Researcher: The target is HI_0400, a UPF0381 protein from Haemophilus influenzae. Its site combines a largely nonpolar helical surface with neighbouring polar loops. The target sequence is: MTVKCKAEESLTCSCVDVGTIIDGSDCSVEVHQFYSTEADANAVLERLTKKARNTESDPCEIKSEIVAVENGVQLNASFTFSCQAEAMIFELANR

The starting design is an 82-residue minibinder: NHNVPMTAAQLHKHLTKFEEAVKIAVANDDPEDRREQLLRVLEIVEYIRRMIRAANLPEATKAIHLRRLRRIRAMAEDKLAQ

Here is the predicted structure of the unmutated complex.
């Protein structure tokens, strides 16, 4: 069974602890996905941000960009929580 | 040092959000994906159990949340056995 974090089948995003390495900080979740349109990428980012705000107990640090690429956009986002439990719960909630 | 001591309110919120996510995983209609999600749930249960035990909180408070966690674990295990 695979973990799925994508809106389209172009690039993949792995969820925390299955195919994703929590590196160095142990409290971060990274999302790297391709979308056909910026509107789709923004909708995903908004949904992920809302879920992160619902999961956090202290403010989650969110860094994101949407980069134009051939035939679409690339969403790159990083969600850094105050503890690893919050990151794990966020990851589970977004499968 | 990014990890602040766990408060009772934070623990309650963590378990509430975890329970919500587990209910969604149990309801997943793809058997293979559901099995993977529920196995991940059991891993998270073990992490949270250690976190609760390490927290600087009264033992009675810890016991309440450990009981919640056991119910969450049972929910996942019951579905995995089906």
């Amino acid at each position: 069974m695979t973990v799925k974090c994508k809106a389209e089948e172009s690039l993949t995003c792995s969820c925390v602890d299955v195919g994703t390495i929590i590196d160095g900080s142990d409290c971060s979740v990274e999302v790297h996905q391709f979308y056909s349109t910026e509107a789709d990428a923004n909708a995903v980012l908004e949904r992920l941000t809302k879920k992160a705000r619902n999961t956090e107990s202290d403010p989650c640090e969110i860094k994101s960009e949407i980069v134009a690429v051939e035939n679409g956009v690339q969403l790159n986002a990083s969600f850094t929580f105050s503890c690893q439990a919050e990151a794990m719960i966020f990851e589970l909630a977004n499968r | 040092n990014h990890n602040v001591p766990m408060t009772a309110a934070q623990l309650h919120k963590h378990l509430t959000k975890f329970e919500e996510a587990v209910k969604i995983a149990v309801a997943n209609d793809d058997p293979e994906d559901r099995r993977e999600q529920l196995l991940r749930v059991l891993e998270i249960v073990e992490y949270i159990r250690r976190m609760i035990r390490a927290a600087n909180l009264p033992e009675a408070t810890k016991a309440i949340h450990l009981r919640r966690l056991r119910r969450i674990r049972a929910m996942a295990e019951d579905k995995l056995a089906q």

Modeller: The binder meets that site with its first two helices. All structures and outcomes here are computed, not measured.

Researcher: What do D33->A and E36->V do in the binder's second helix?

Modeller: Computed binding stays about level, so the start remains the working design. D33 loses its salt bridge to target R95, and E36 its faint contact there. The pose shifts and contacts form elsewhere, perhaps compensating.

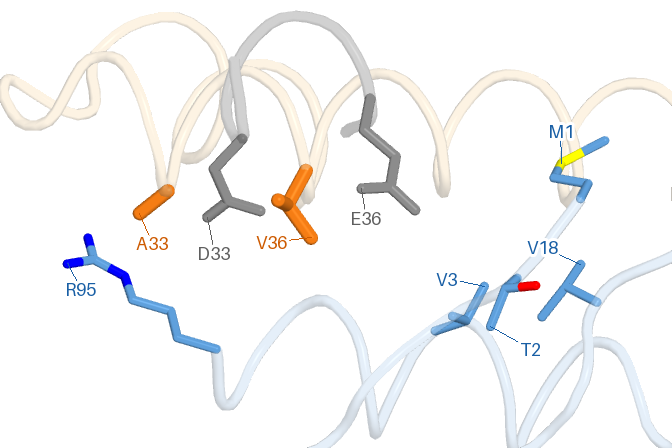
D33->A and E36->V near target V18 and R95, with old side chains gray, new ones orange and target residues blue. Throughout, dashed lines are the polar contacts of just the one model drawn; the discussion ignores those that don't recur across predictions.

Researcher: And V4->R with Q37->E?

Modeller: Predicted binding hardly changes, and neither is kept. Binder loop position 4, previously without a steady partner, now forms a salt bridge to target D58 and hydrogen bonds to the target backbone at E9 and S82. E37 adds a salt bridge to target R95. These extra contacts bring no evident benefit.

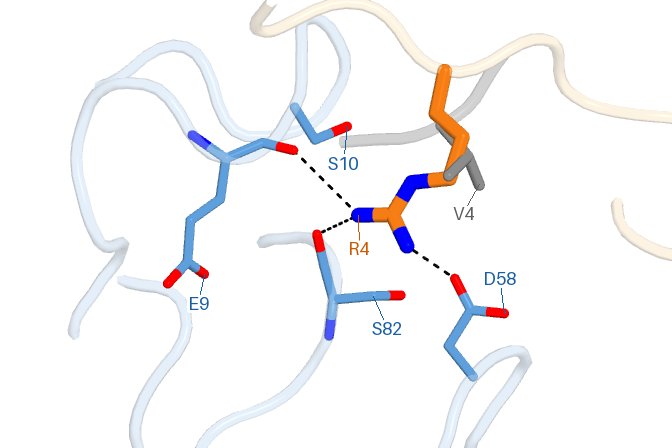
V4->R with target E9, S10, D58 and S82.

Researcher: What about N3->H with Q37->D?

Modeller: The pair is predicted to weaken binding slightly and is dropped. Binder position 3 has no steady contact either way, while position 37 trades packing against target R95 for a salt bridge. The pose shifts, but the contacts offer no clear cause.

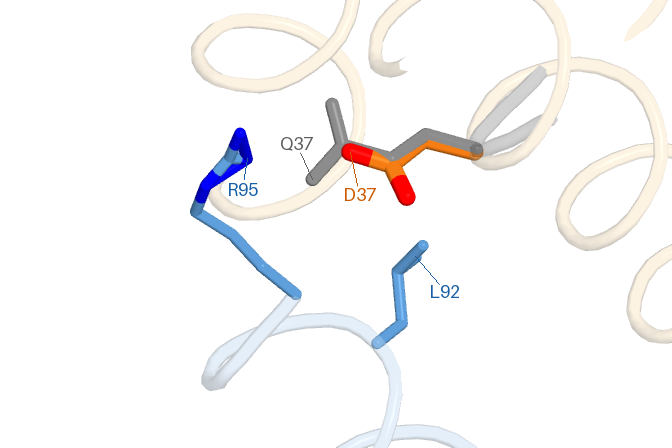
Q37->D with target L92 and R95.

Researcher: How do N3->L and H14->W fare?

Modeller: Computed binding is much the same, so the start stays. L3 reaches target E9. In the first helix, W14 retains histidine's hydrogen bond to target E86, adds one to S57, and spreads over C83, A85 and I89. Binder K17, however, stops packing against target N54.

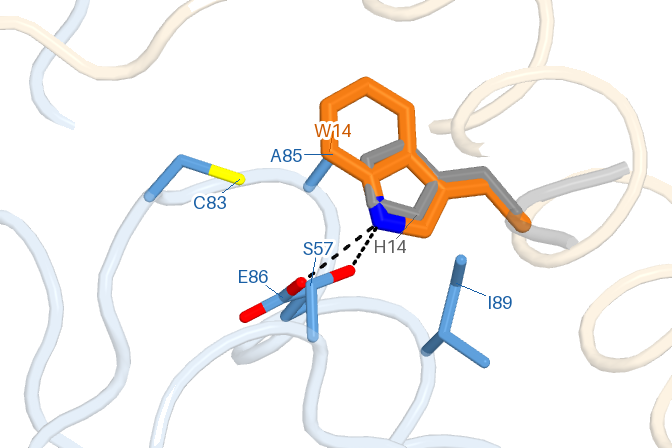
H14->W with target S57, C83, A85, E86 and I89.

Researcher: And Q10->K with H14->I?

Modeller: These are predicted to strengthen binding greatly, and the variant becomes the working design. Where Q10 only grazes the target, K10 forms salt bridges to target D58 and E86 and hydrogen bonds to S57 and S82. I14 gives up the hydrogen bond to target E86 and rests lightly near A85 and I89. A positive charge plausibly suits this acidic patch, though the two replacements share the credit.

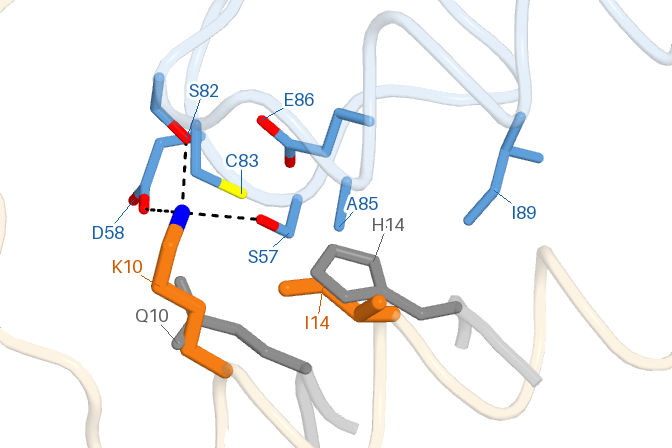
Q10->K and H14->I with target S57, D58, S82, E86 and I89.

Researcher: From there, what do V4->S and R40->F do?

Modeller: They leave predicted binding about where it is and are not retained. R40 packs against target L92, whereas F40 also covers M88, E91 and the target's first three residues. Possibly offsetting that, S4 sits more loosely against target S82, and binder K10 loses its bonds to target S57 and E86.

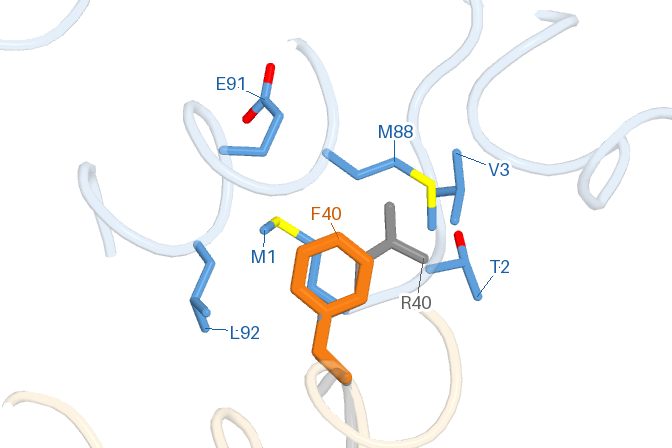
R40->F with target M1, T2, V3, M88, E91 and L92.

Researcher: What if R40->F comes with D33->Q?

Modeller: Again computed binding holds steady, and the working design stays. F40 extends from target L92 to M88, E91 and R95. Q33 brushes target R95, where D33 has no steady contact in this pose. Broader packing does not translate into a gain here.

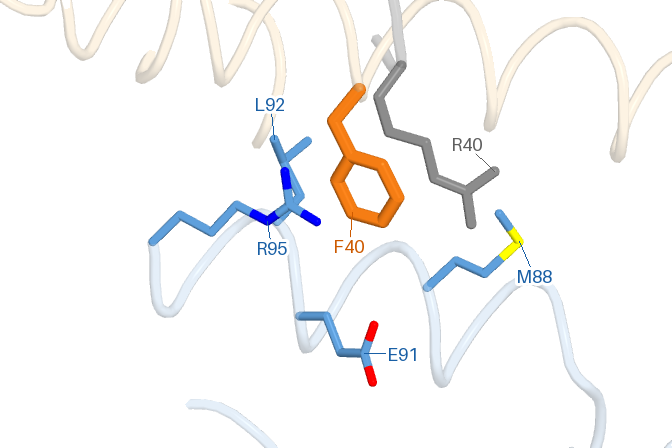
R40->F with target M88, E91, L92 and R95.

Researcher: How about K13->V and I44->W?

Modeller: Computed binding goes down sharply, so both are discarded. V13 touches target S57 as lysine does. W44 keeps isoleucine's target partners, M88 and L92, and adds V18, but the pose shifts and binder R40 and V41 come away from target L92. The large ring may prevent close seating.

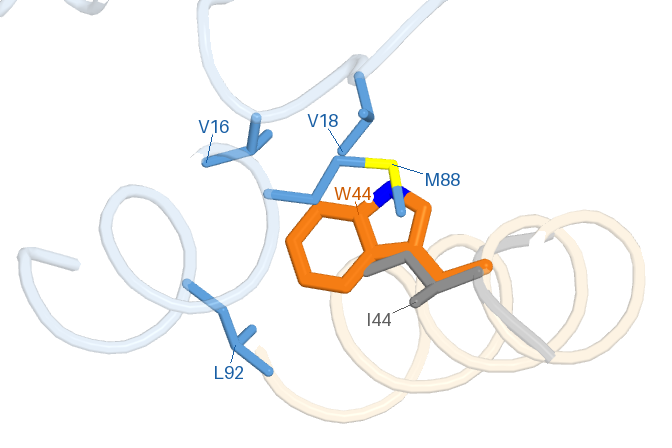
I44->W with target V16, V18, M88 and L92.

Researcher: And K17->H together with I44->W?

Modeller: This is predicted to weaken binding greatly and is also discarded. In the working design, K17 hydrogen-bonds to target N54 and lies against T55. The variant cannot be placed reliably, so its contacts are unknown. Suspicion falls on tryptophan, shared with the previous variant, although neither isolates it.

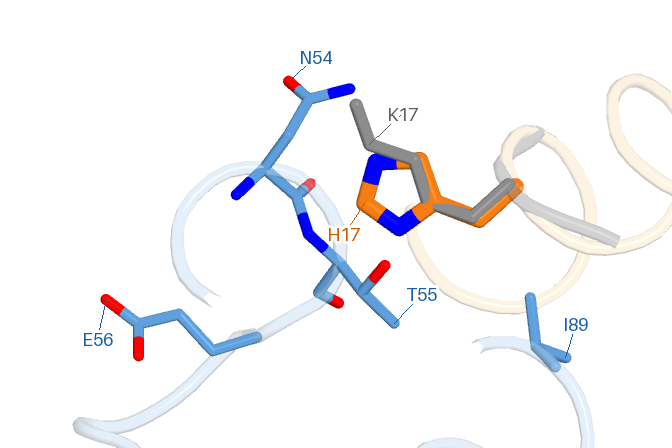
K17->H with target N54, T55, E56 and I89.

Researcher: What happens with K10->Y and I48->E?

Modeller: Predicted binding falls steeply, and neither carries forward. Y10 touches target S57 and hydrogen-bonds to E86, but cannot reproduce lysine's salt bridges. I48 lightly contacts target A85, and glutamate puts a charge beside that residue and I89, both nonpolar. Either replacement could be costly.

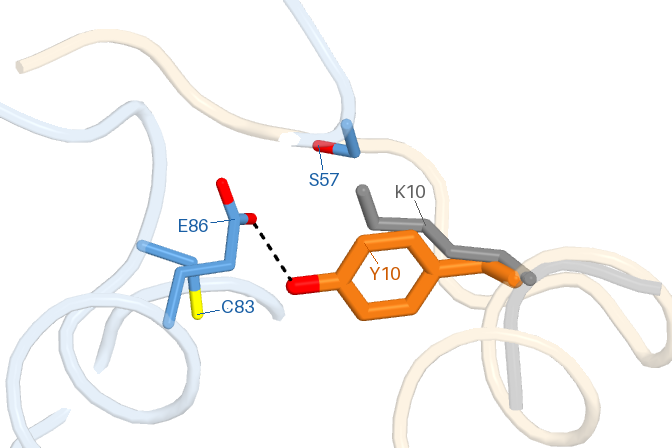
K10->Y with target S57, C83 and E86.

Researcher: What about N1->F with Y47->F?

Modeller: There is little change in computed binding, so neither is adopted. Binder position 1 moves from skimming target F81 to packing against C27 and Q84. F47 loses tyrosine's hydrogen bond to target Q84 but still covers Q84, A85 and M88, suggesting the hydroxyl is dispensable.

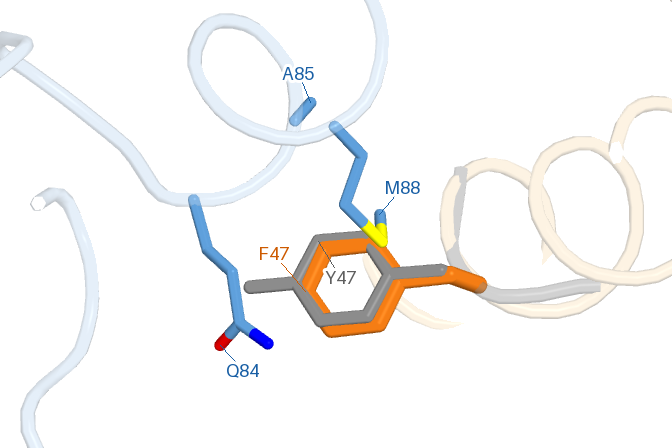
Y47->F with target Q84, A85 and M88.

Researcher: And H2->S with K10->Y?

Modeller: Computed binding goes far down, and the pair is rejected. Binder position 2 only grazes target S82 either way. Y10 lies against target S57, C83 and E86, hydrogen-bonding to the last, but the salt bridges vanish again. Both tyrosine variants point to the value of lysine here.

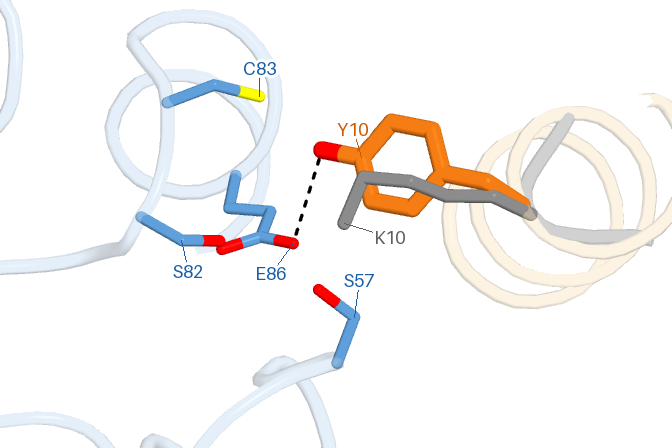
K10->Y with target S57, S82, C83 and E86.

Researcher: How do Q37->S and I44->V compare with the working design?

Modeller: Predicted binding is comparable, and they are not kept. S37 hydrogen-bonds to target R95 instead of packing against it. V44 holds target M88 but loses L92, which binder A21 now touches. Position 44 seems to tolerate shrinking better than a large increase in bulk.

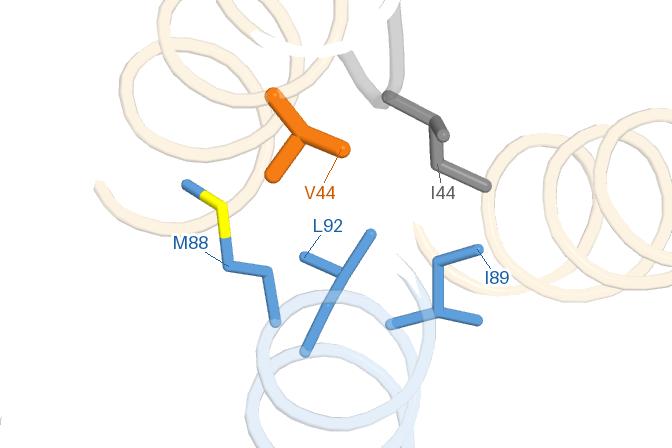
I44->V with target M88, I89 and L92.

Researcher: What do V4->S and Y47->V do together?

Modeller: Computed binding goes up slightly, making this the working design. S4 exchanges packing against target S82 for a hydrogen bond to D58. V47 covers target Q84, A85 and M88 without tyrosine's hydrogen bond. In the shifted pose, binder K10 keeps its salt bridge to target D58 but loses the one to E86. Neither replacement can be credited alone.

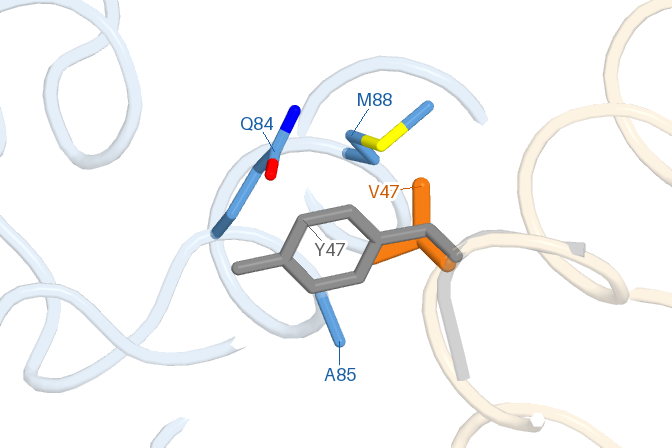
Y47->V with target Q84, A85 and M88.

Researcher: And K10->R with M51->I?

Modeller: They are predicted to weaken binding and are set aside. R10 forms salt bridges to both target D58 and E86, yet I51 only skims target C83 and A85, whereas methionine packs against L11 and A85. Binder I48 also loses its packing on target A85. Looser packing may outweigh the added polar bonds, or arginine may fit less well.

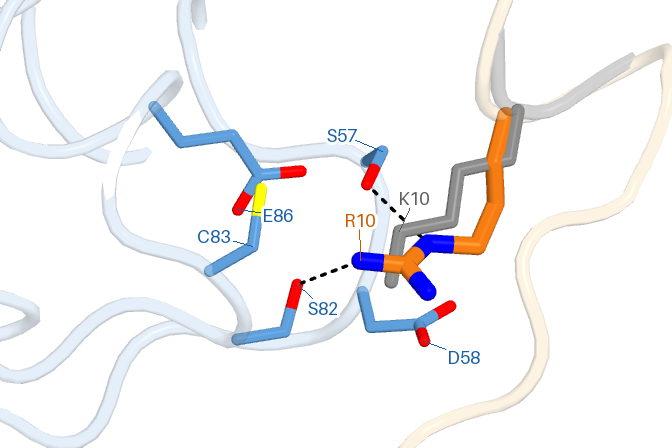
K10->R with target S57, D58, S82 and E86.

Researcher: What about I14->Q and R40->L?

Modeller: Computed binding goes down, so the working design stands. Q14 adds a hydrogen bond to target E86, which isoleucine simply rests against. L40 keeps target L92 and reaches K4, but loses the salt bridge to E91. The bridge from binder D33 to target R95 also disappears. Lost charge pairs or a partly buried amide could be responsible.

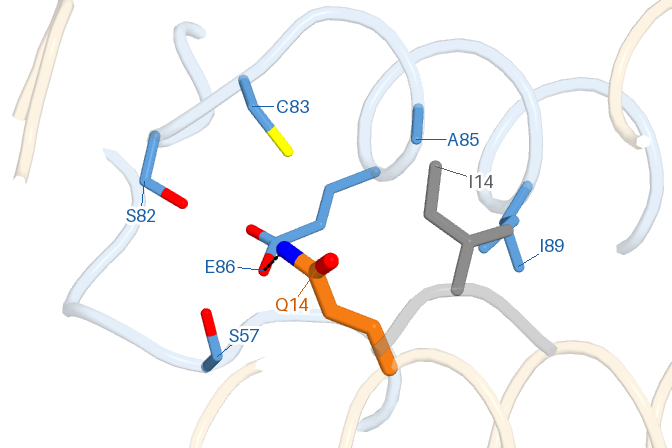
I14->Q with target C83, A85, E86 and I89.

Researcher: How does A21->Q fare with R40->F?

Modeller: This pair is predicted to strengthen binding slightly, and both join the working design. Alanine hardly reaches the target, while Q21 packs against target L92 and A93. F40 gives up the salt bridge to target E91 and lies across M88, E91 and L92. Since earlier F40 variants are neutral, the gain may depend on Q21 or on the changed background.

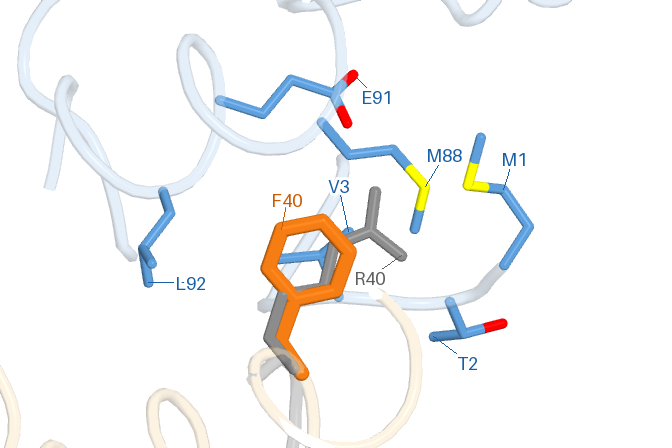
R40->F with target M88, E91 and L92.

Researcher: And I14->N with V47->Q?

Modeller: Predicted binding weakens, and neither is kept. N14 adds a hydrogen bond to target E86, and Q47 one to target Q84, but binder positions 47 and 48 both stop packing against target A85. The new bonds may not repay the cost of taking these amides out of water.

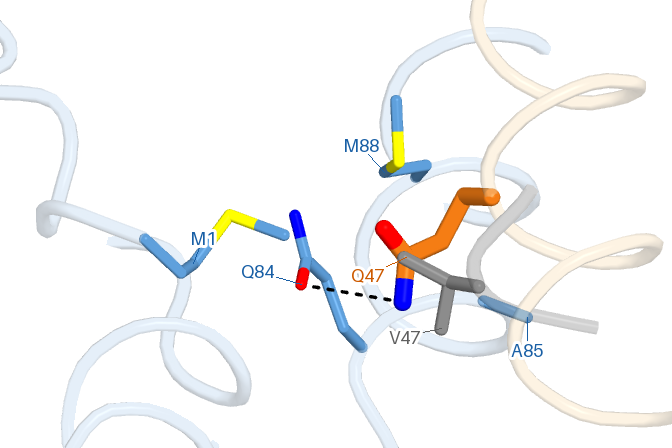
V47->Q with target Q84, A85 and M88.

Researcher: Which design comes out best overall?

Modeller: The one carrying V4->S, Q10->K, H14->I, A21->Q, R40->F and Y47->V. Its interface is confidently modelled, and it is predicted to bind far more strongly than the start. Its sequence is: NHNSPMTAAKLHKILTKFEEQVKIAVANDDPEDRREQLLFVLEIVEVIRRMIRAANLPEATKAIHLRRLRRIRAMAEDKLAQ

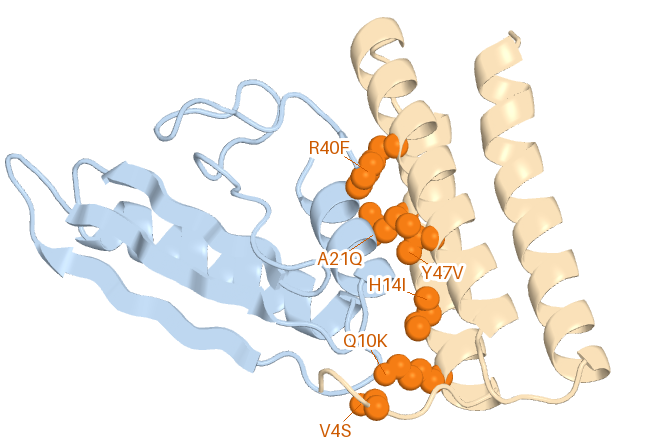
The final complex, with the target pale blue, the binder pale orange and side chains that differ from the start as orange spheres.

Researcher: So what does this target want from a binder?

Modeller: On the binder's first helix, the predictions favor lysine at 10, facing target D58 and S82, together with isoleucine at 14. Binder K17 hydrogen-bonds to target N54, F18 covers target I89, and Q21 is long enough to pack against target L92 and A93.

On the second helix, they favor nonpolar side chains along target A85, M88 and L92: an aromatic ring at 40, compact branched residues at 41, 44, 47 and 48, and methionine at 51. Polar contacts with target R95 appear more negotiable.

They argue against tyrosine at binder position 10 and tryptophan at 44, and more tentatively against amides at 14 or 47 and a negative charge at 48, all inferred from paired replacements. Extra hydrogen bonds or salt bridges do not reliably raise computed binding, especially when nonpolar packing is lost along the way.